Interviewer: Which surface of the target does the binder cover?

Designer: A patch of strands, loops and helix rich in arginine and lysine, with some exposed nonpolar side chains. It belongs to a putative endonuclease, a SegE-like GIY-YIG domain-containing protein from an unclassified Agrobacterium. All structures and outcomes here are computed, not measured.

Interviewer: The target reads: MWLYQGKEFTSADISNFYGFVYLITETATGRKYIGRKAFRSKRTLPPLKGKSRKRSKITESDWQTYYGSNTTLKELVAANGPDGFKREILHLCRSSSECGYFEAKAQFDHDVLLDPAYFNDWIMCRVSRKHVKNLNTPAINRQTGEPRPWTINDLLNSKLC

The starting minibinder, 74 residues long, reads: GLSEAEEVEEFIDLFADFMKDEYGDSEKKARESITSLYENNPEFRSMFNSALESVEKGEDQEDHFRHLYFRFFH

The two are predicted to dock like this:
């Protein structure tokens, strides 16, 4: 089960979000991992009869059964079962670019390469202004229709974006 | 059914599309680079084929593409 703000998060809660940044904790030891996961995945379909161009289909990903990409963490889950691991969503992301930004931010903010409690071996990021373009789009005053600055509450409430 | 060579070409196309969508790279240049690495770098070829096998078993391809990207393209 995935938790968001202390509550169970299910497929009914996905809405239009792209994916999320997560924290996984091994409950017996307190060892942790921070990563990202998309709610949906892209698959290739064969061309329609008489066409040469392949098609694509977007389906829900394996996020509900996912326990991270770290090899050591995956081995522990396989050996000991999933019940010893707490899965928490740290940030719901509106785009792949936003996920890349917030994953890197969470990994640096928690010092995952310095704190020995973390399984993380790498911080792998390539971020530029395009990765935060949606965060830089002005918020809209709903009463006047005029642009206004984004606030921290706007960012925490992704439904306003 | 697709041949092994056709499966590799499709996975190259998916990886190039990932690089375009995720990082804004040119899809054409990405495909050319991936193809060149596959033909000329045994370590890349081994990891690429392992990733393809894992995705065929139902794993999500984005984790595999991200790992390959950061190991060989940066």
């Amino acid at each position: 089960m995935w938790l968001y703000q202390g509550k169970e998060f299910t497929s009914a809660d996905i809405s239009n979000f792209y994916g999320f940044v997560y924290l996984i904790t091994e409950t017996a030891t307190g060892r942790k991992y921070i990563g990202r996961k998309a709610f949906r995945s892209k698959r290739t379909l064969p061309p329609l009869k008489g066409k040469s161009r392949k098609r694509s289909k977007i389906t829900e990903s394996d996020w509900q059964t996912y326990y991270g990409s770290n090899t050591t963490l995956k081995e522990l889950v396989a050996a000991n079962g999933p019940d010893g691991f707490k899965r928490e969503i740290l940030h719901l992301c509106r785009s792949s670019s936003e996920c890349g930004y917030f994953e890197a931010k969470a990994q640096f903010d928690h010092d995952v390469l310095l704190d020995p409690a973390y399984f993380n071996d790498w911080i792998m990021c390539r971020v530029s202004r395009k990765h935060v373009k949606n965060l830089n789009t002005p918020a809209i005053n709903r009463q006047t229709g005029e642009p206004r600055p984004w606030t921290i509450n706007d960012l925490l409430n992704s439904k306003l974006c | 059914g697709l041949s092994e060579a056709e499966e590799v070409e499709e996975f190259i196309d998916l990886f190039a599309d990932f690089m375009k969508d995720e990082y804004g790279d040119s899809e054409k240049k990405a495909r050319e680079s991936i193809t060149s690495l596959y033909e000329n770098n045994p370590e890349f070829r081994s990891m690429f084929n392992s990733a393809l096998e894992s995705v065929e078993k139902g794993e999500d391809q984005e984790d595999h593409f991200r790992h390959l990207y950061f190991r060989f393209f940066h």

That is our reference until a candidate scores above it. What does mutating the binder's histidine 67 to asparagine do?

Designer: His67, in helix 4, only grazes the target's Met124. The candidate scores about level with the reference, which stays. Asn67 has no lasting contact, and there was probably little to lose, although new contacts appear elsewhere.

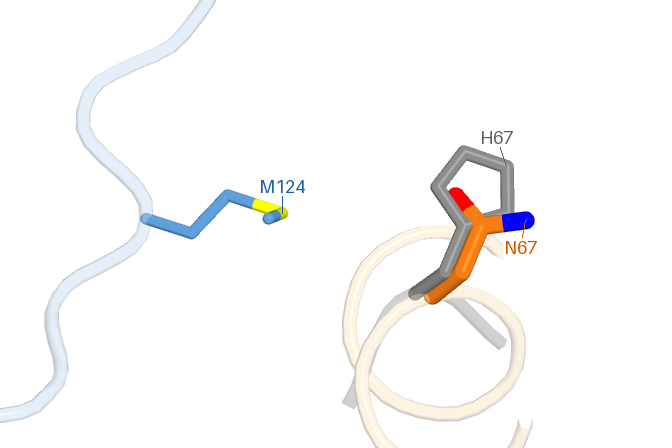
Histidine 67 to asparagine beside target Met124, with the old side chain gray, the new one orange and the target blue. These views use one predicted model apiece and draw its polar contacts as dashes; the discussion ignores those that don't recur across predictions.

Interviewer: What about leucine 14 to aspartate with tyrosine 23 to phenylalanine?

Designer: Both sit in helix 1, where Leu14 brushes target Thr44 and Tyr23 rests against target Arg126. The pair is predicted to strengthen binding and becomes the reference. Asp14 lies against target Arg43 and Thr44, hydrogen bonding to the threonine's side chain and backbone. Phe23 stays on Arg126, and its backbone bonds to target Lys130. A carboxylate plausibly suits that polar strand, but neither mutation can be credited alone.

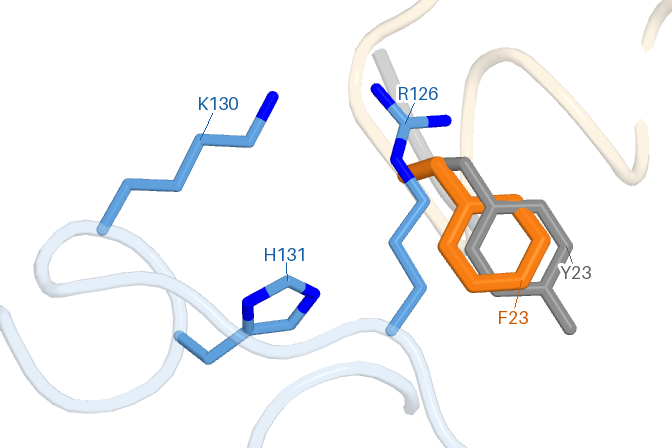
Tyrosine 23 to phenylalanine, with target Arg126, Lys130 and His131.

Interviewer: And glutamate 22 to aspartate with aspartate 60 to glutamate?

Designer: Glu22, in helix 1, forms a salt bridge with target Arg36. Asp60, in a loop, hydrogen bonds to target Ser41, near the target's likewise negative Asp62. This candidate scores below the reference. It cannot be placed reliably on the target, so its contacts are unknown. Both charges are preserved, suggesting that length matters at one or both positions.

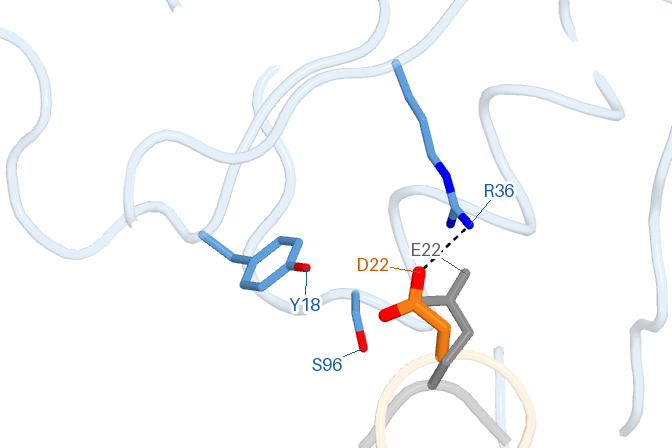
Glutamate 22 to aspartate, with target Tyr18, Arg36 and Ser96.

Interviewer: How does glutamine 61 to glutamate fare?

Designer: Gln61, in helix 4, hydrogen bonds to the backbone of target Lys42. The mutation is predicted to weaken binding greatly, leaving no dependable arrangement of the complex. An amide can donate a hydrogen bond while a carboxylate cannot, which may be the reason.

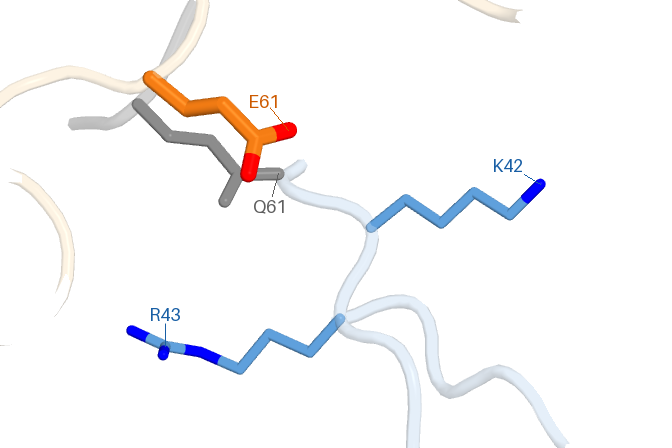
Glutamine 61 to glutamate, with target Lys42 and Arg43.

Interviewer: What happens with glutamate 10 to leucine?

Designer: Glu10, in helix 1, skims target Thr44, Leu45 and Pro46. The candidate scores far above the reference and replaces it. Leu10 settles against target Thr44, Pro46 and Lys54, and the binder's Leu2 and His67 gain packing on target Pro46 and Met124, respectively. Leucine probably covers the nonpolar parts of this surface without the cost of burying a charge.

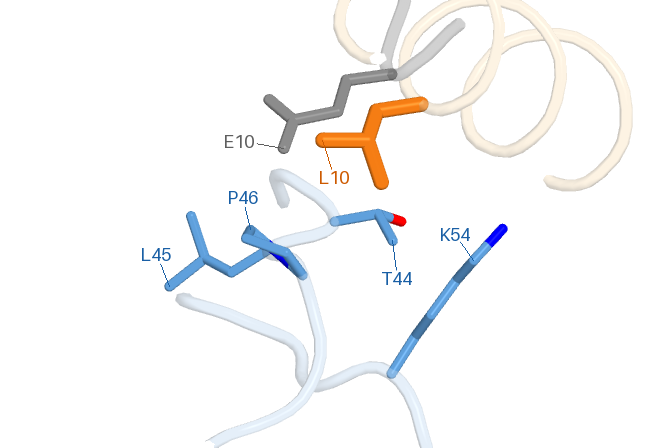
Glutamate 10 to leucine, with target Thr44, Leu45, Pro46 and Lys54.

Interviewer: And arginine 31 to tyrosine?

Designer: Arg31, in helix 2, has no consistent partner on the target. Predicted binding is essentially unchanged, so the reference stands. Tyr31 finds no partner either, as expected away from the interface.

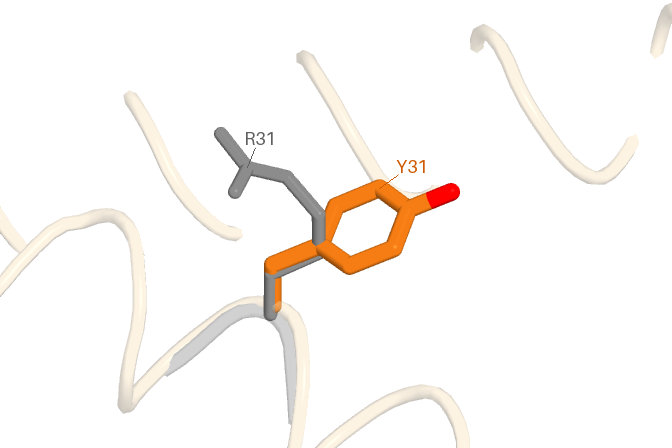
Arginine 31 to tyrosine, with no target residue near enough to draw.

Interviewer: What of serine 54 to lysine with arginine 66 to glutamate?

Designer: Ser54, in helix 3, makes no lasting contact. Arg66, in helix 4, leans on target Arg36 despite their shared charge. The candidate scores far below the reference. Lys54 remains unengaged, while Glu66 bridges to Arg36 but sits near the target's negative Glu103, and binder His67 and Tyr69 lose packing. The reversal may trade one repulsion for another, though Lys54 could also contribute.

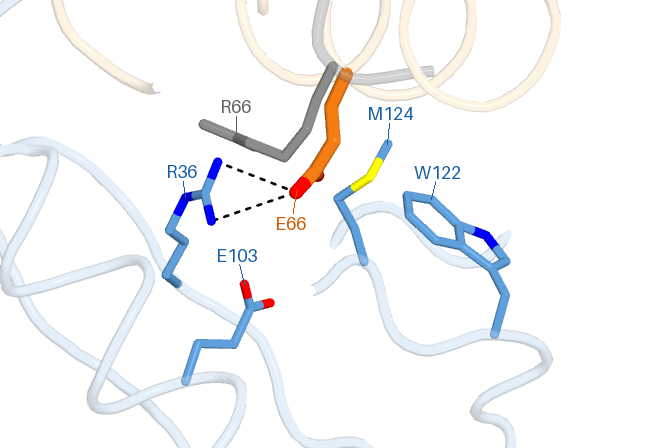
Arginine 66 to glutamate, with target Arg36, Glu103, Trp122 and Met124.

Interviewer: And alanine 30 to serine?

Designer: Ala30, in helix 2, does not engage the target. The result is roughly a tie, and the reference is kept. Ser30 is also unengaged, so its hydroxyl presumably adds nothing to the interface.

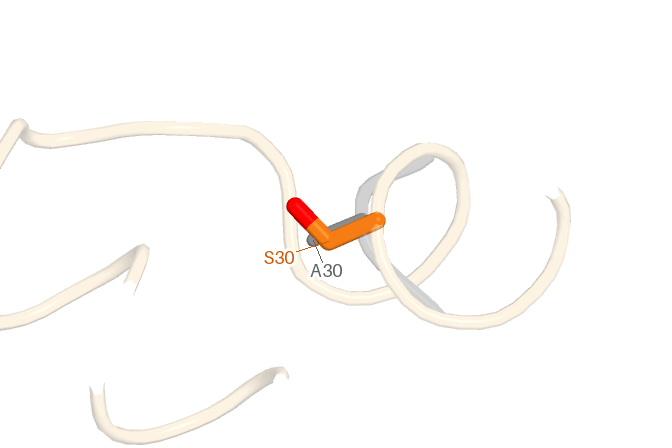
Alanine 30 to serine, with no target residue close enough to show.

Interviewer: What does glutamate 62 to valine do?

Designer: Glu62, in helix 4, hydrogen bonds to target Tyr18. This mutation is predicted to strengthen binding and joins the reference. Val62 only brushes target Tyr18 and Arg36, but binder Arg66 gains a salt bridge with target Glu103, and binder Glu22 now bonds to target Ser96 through its side chain instead of its backbone. The benefit may be indirect, with other residues settling better.

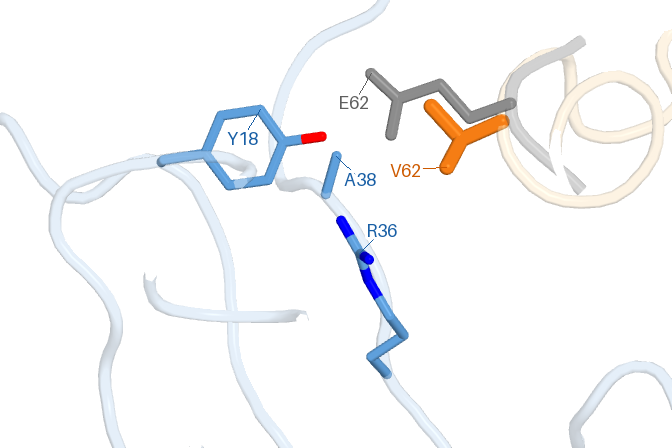
Glutamate 62 to valine, with target Tyr18, Arg36 and Ala38.

Interviewer: How about tyrosine 69 to tryptophan?

Designer: Tyr69, in helix 4, lies against target Arg126 and hydrogen bonds to it. The candidate scores below the reference. Trp69 touches target Met124 and Arg126 without that bond, and binder Arg66, His67 and Phe70 lose contacts. The larger ring probably unsettles its neighbours.

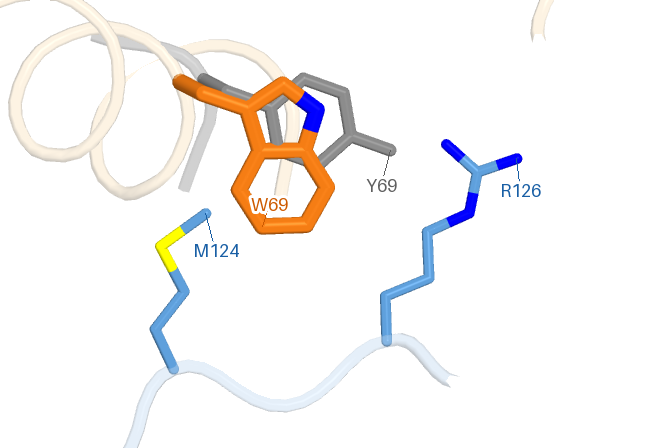
Tyrosine 69 to tryptophan, with target Met124 and Arg126.

Interviewer: And phenylalanine 18 to tryptophan with aspartate 25 to glutamate?

Designer: Phe18, in helix 1, has no regular target contact, while Asp25, in a loop, forms a salt bridge with target Arg126. Together the mutations are predicted to weaken binding. Neither new residue holds on to the target. The lost bridge may matter, but so may tryptophan's bulk within the binder.

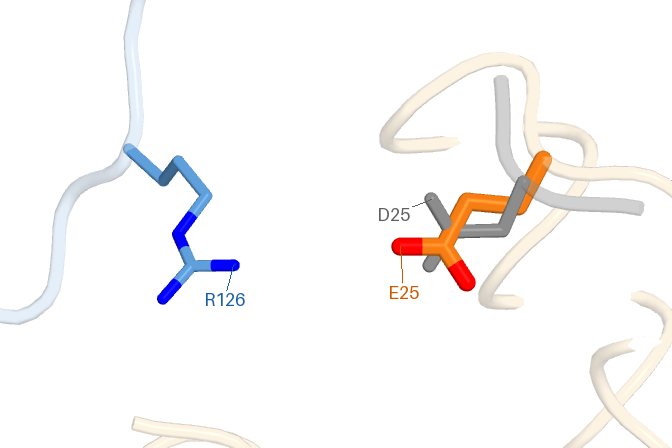
Aspartate 25 to glutamate, with target Arg126.

Interviewer: What about glutamate 22 to asparagine?

Designer: Glu22 bridges to target Arg36, hydrogen bonds to target Ser96 and bonds through its backbone to target His131. This candidate scores below the reference. Asn22 offers Arg36 a hydrogen bond in place of the salt bridge and loses the Ser96 bond. Being shorter and neutral, it probably lacks both reach and charge.

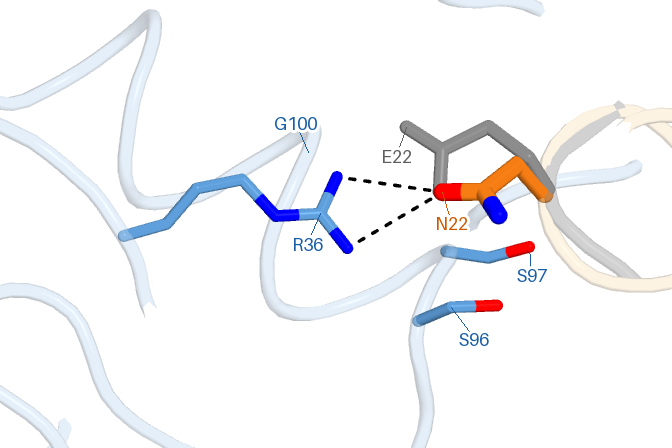
Glutamate 22 to asparagine, with target Arg36, Ser96, Ser97 and Gly100.

Interviewer: And glutamate 22 to asparagine combined with aspartate 25 to glutamate?

Designer: The original acids pair with target Arg36 and Arg126, respectively. The combination scores far below the reference. Asn22 again hydrogen bonds to Arg36, and this time Glu25 keeps the Arg126 bridge. The drop exceeds that for Asn22 alone, suggesting a cost from Glu25 that the contacts do not explain.

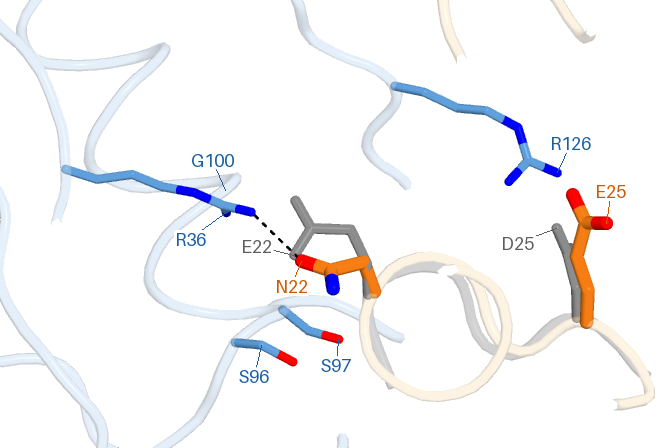
Glutamate 22 to asparagine and aspartate 25 to glutamate, with target Arg36, Ser96 and Arg126.

Interviewer: What comes of aspartate 63 to tyrosine with arginine 66 to leucine?

Designer: In helix 4, Asp63 hydrogen bonds to target Tyr66. Binder Arg66 lies against target Arg36 and Met124, bridges to target Glu103 and bonds to the Met124 backbone. The pair is predicted to weaken binding. Tyr63 rests on target Ser69 and Leu66 on Met124, but those polar links vanish, as does binder Gln61's bond to target Lys42. Packing seems a poor substitute, though the two effects cannot be separated.

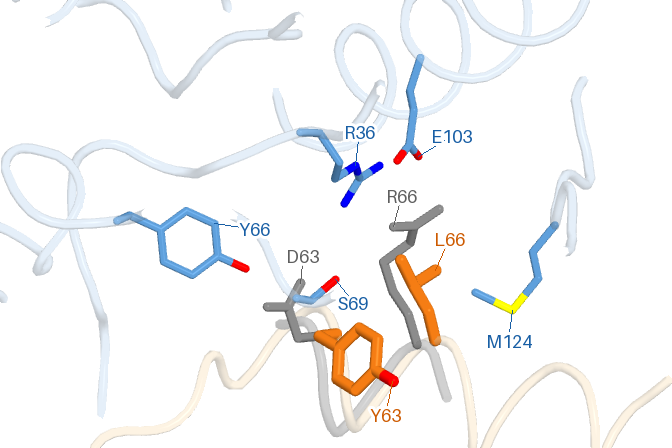
Aspartate 63 to tyrosine and arginine 66 to leucine, with target Arg36, Tyr66, Ser69, Glu103 and Met124.

Interviewer: And glutamate 22 to lysine?

Designer: Glu22 holds target Arg36 and Ser96, as before. The candidate scores far below the reference, with no trustworthy placement on the target. A positive charge beside Arg36 likely turns attraction into repulsion.

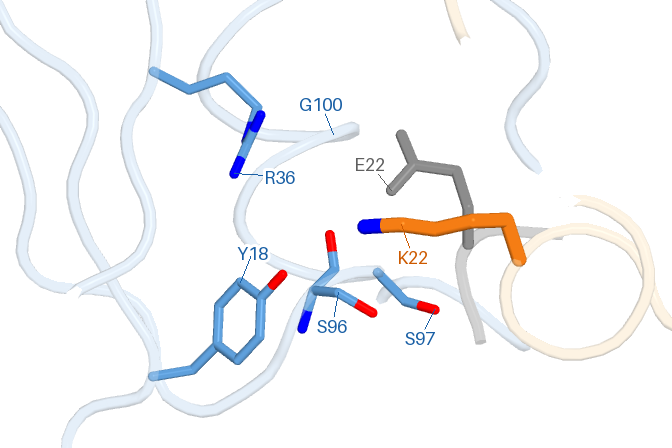
Glutamate 22 to lysine, with target Tyr18, Arg36 and Ser96.

Interviewer: What about leucine 2 to valine with phenylalanine 23 to leucine?

Designer: Leu2, in the opening loop, touches target Pro46, and Phe23 rests on target Arg126. These mutations are predicted to weaken binding sharply. Both contacts survive, and Leu23 also reaches target Met124. However, binder Arg66 loses its bond to the Met124 backbone, and binder His67 leaves target Trp122 and Met124. Disturbance of helix 4 may be responsible, but neither mutation is isolated.

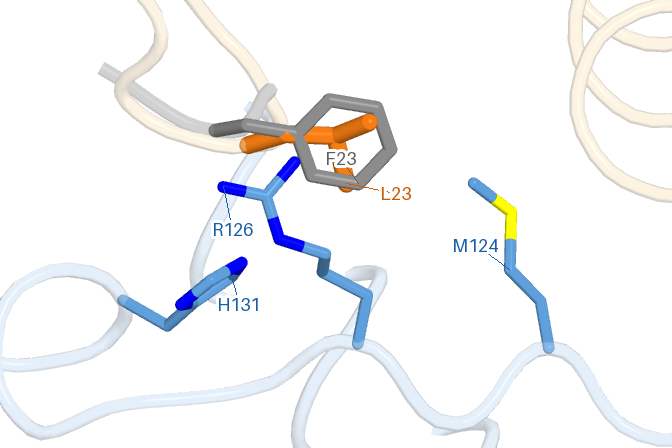
Phenylalanine 23 to leucine, with target Met124, Arg126 and His131.

Interviewer: Which design is best overall?

Designer: The one carrying glutamate 10 to leucine, leucine 14 to aspartate, tyrosine 23 to phenylalanine and glutamate 62 to valine. It scores far above the start, with a confidently predicted interface, and reads: GLSEAEEVELFIDDFADFMKDEFGDSEKKARESITSLYENNPEFRSMFNSALESVEKGEDQVDHFRHLYFRFFH

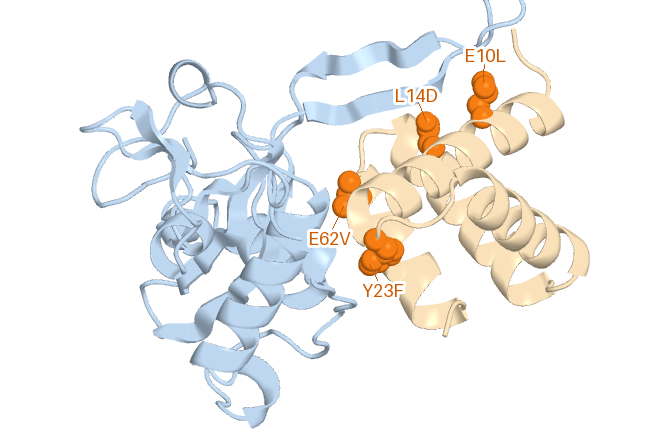
The whole final complex, target pale blue and binder pale orange, with side chains that differ from the start as orange spheres.

Interviewer: So what does this target want from a binder?

Designer: In helix 1, the predictions favor nonpolar Leu10 near target Thr44, and Glu22, an acid long enough to reach target Arg36 and Ser96. Asp14 and aromatic Phe23 are favored as a pair, and the short loop acid Asp25 appears to suit target Arg126.

In helix 4, they favor Gln61's amide on the target backbone, small nonpolar Val62, Arg66 opposite target Glu103, and Tyr69 on target Arg126. Binder His67 and Phe70 cover target Trp122 and Met124.

They argue against shortening Glu22 or changing its charge, putting an acid at binder position 61, or enlarging Tyr69. Replacing Arg66 also looks unfavorable, though that evidence comes only from paired mutations.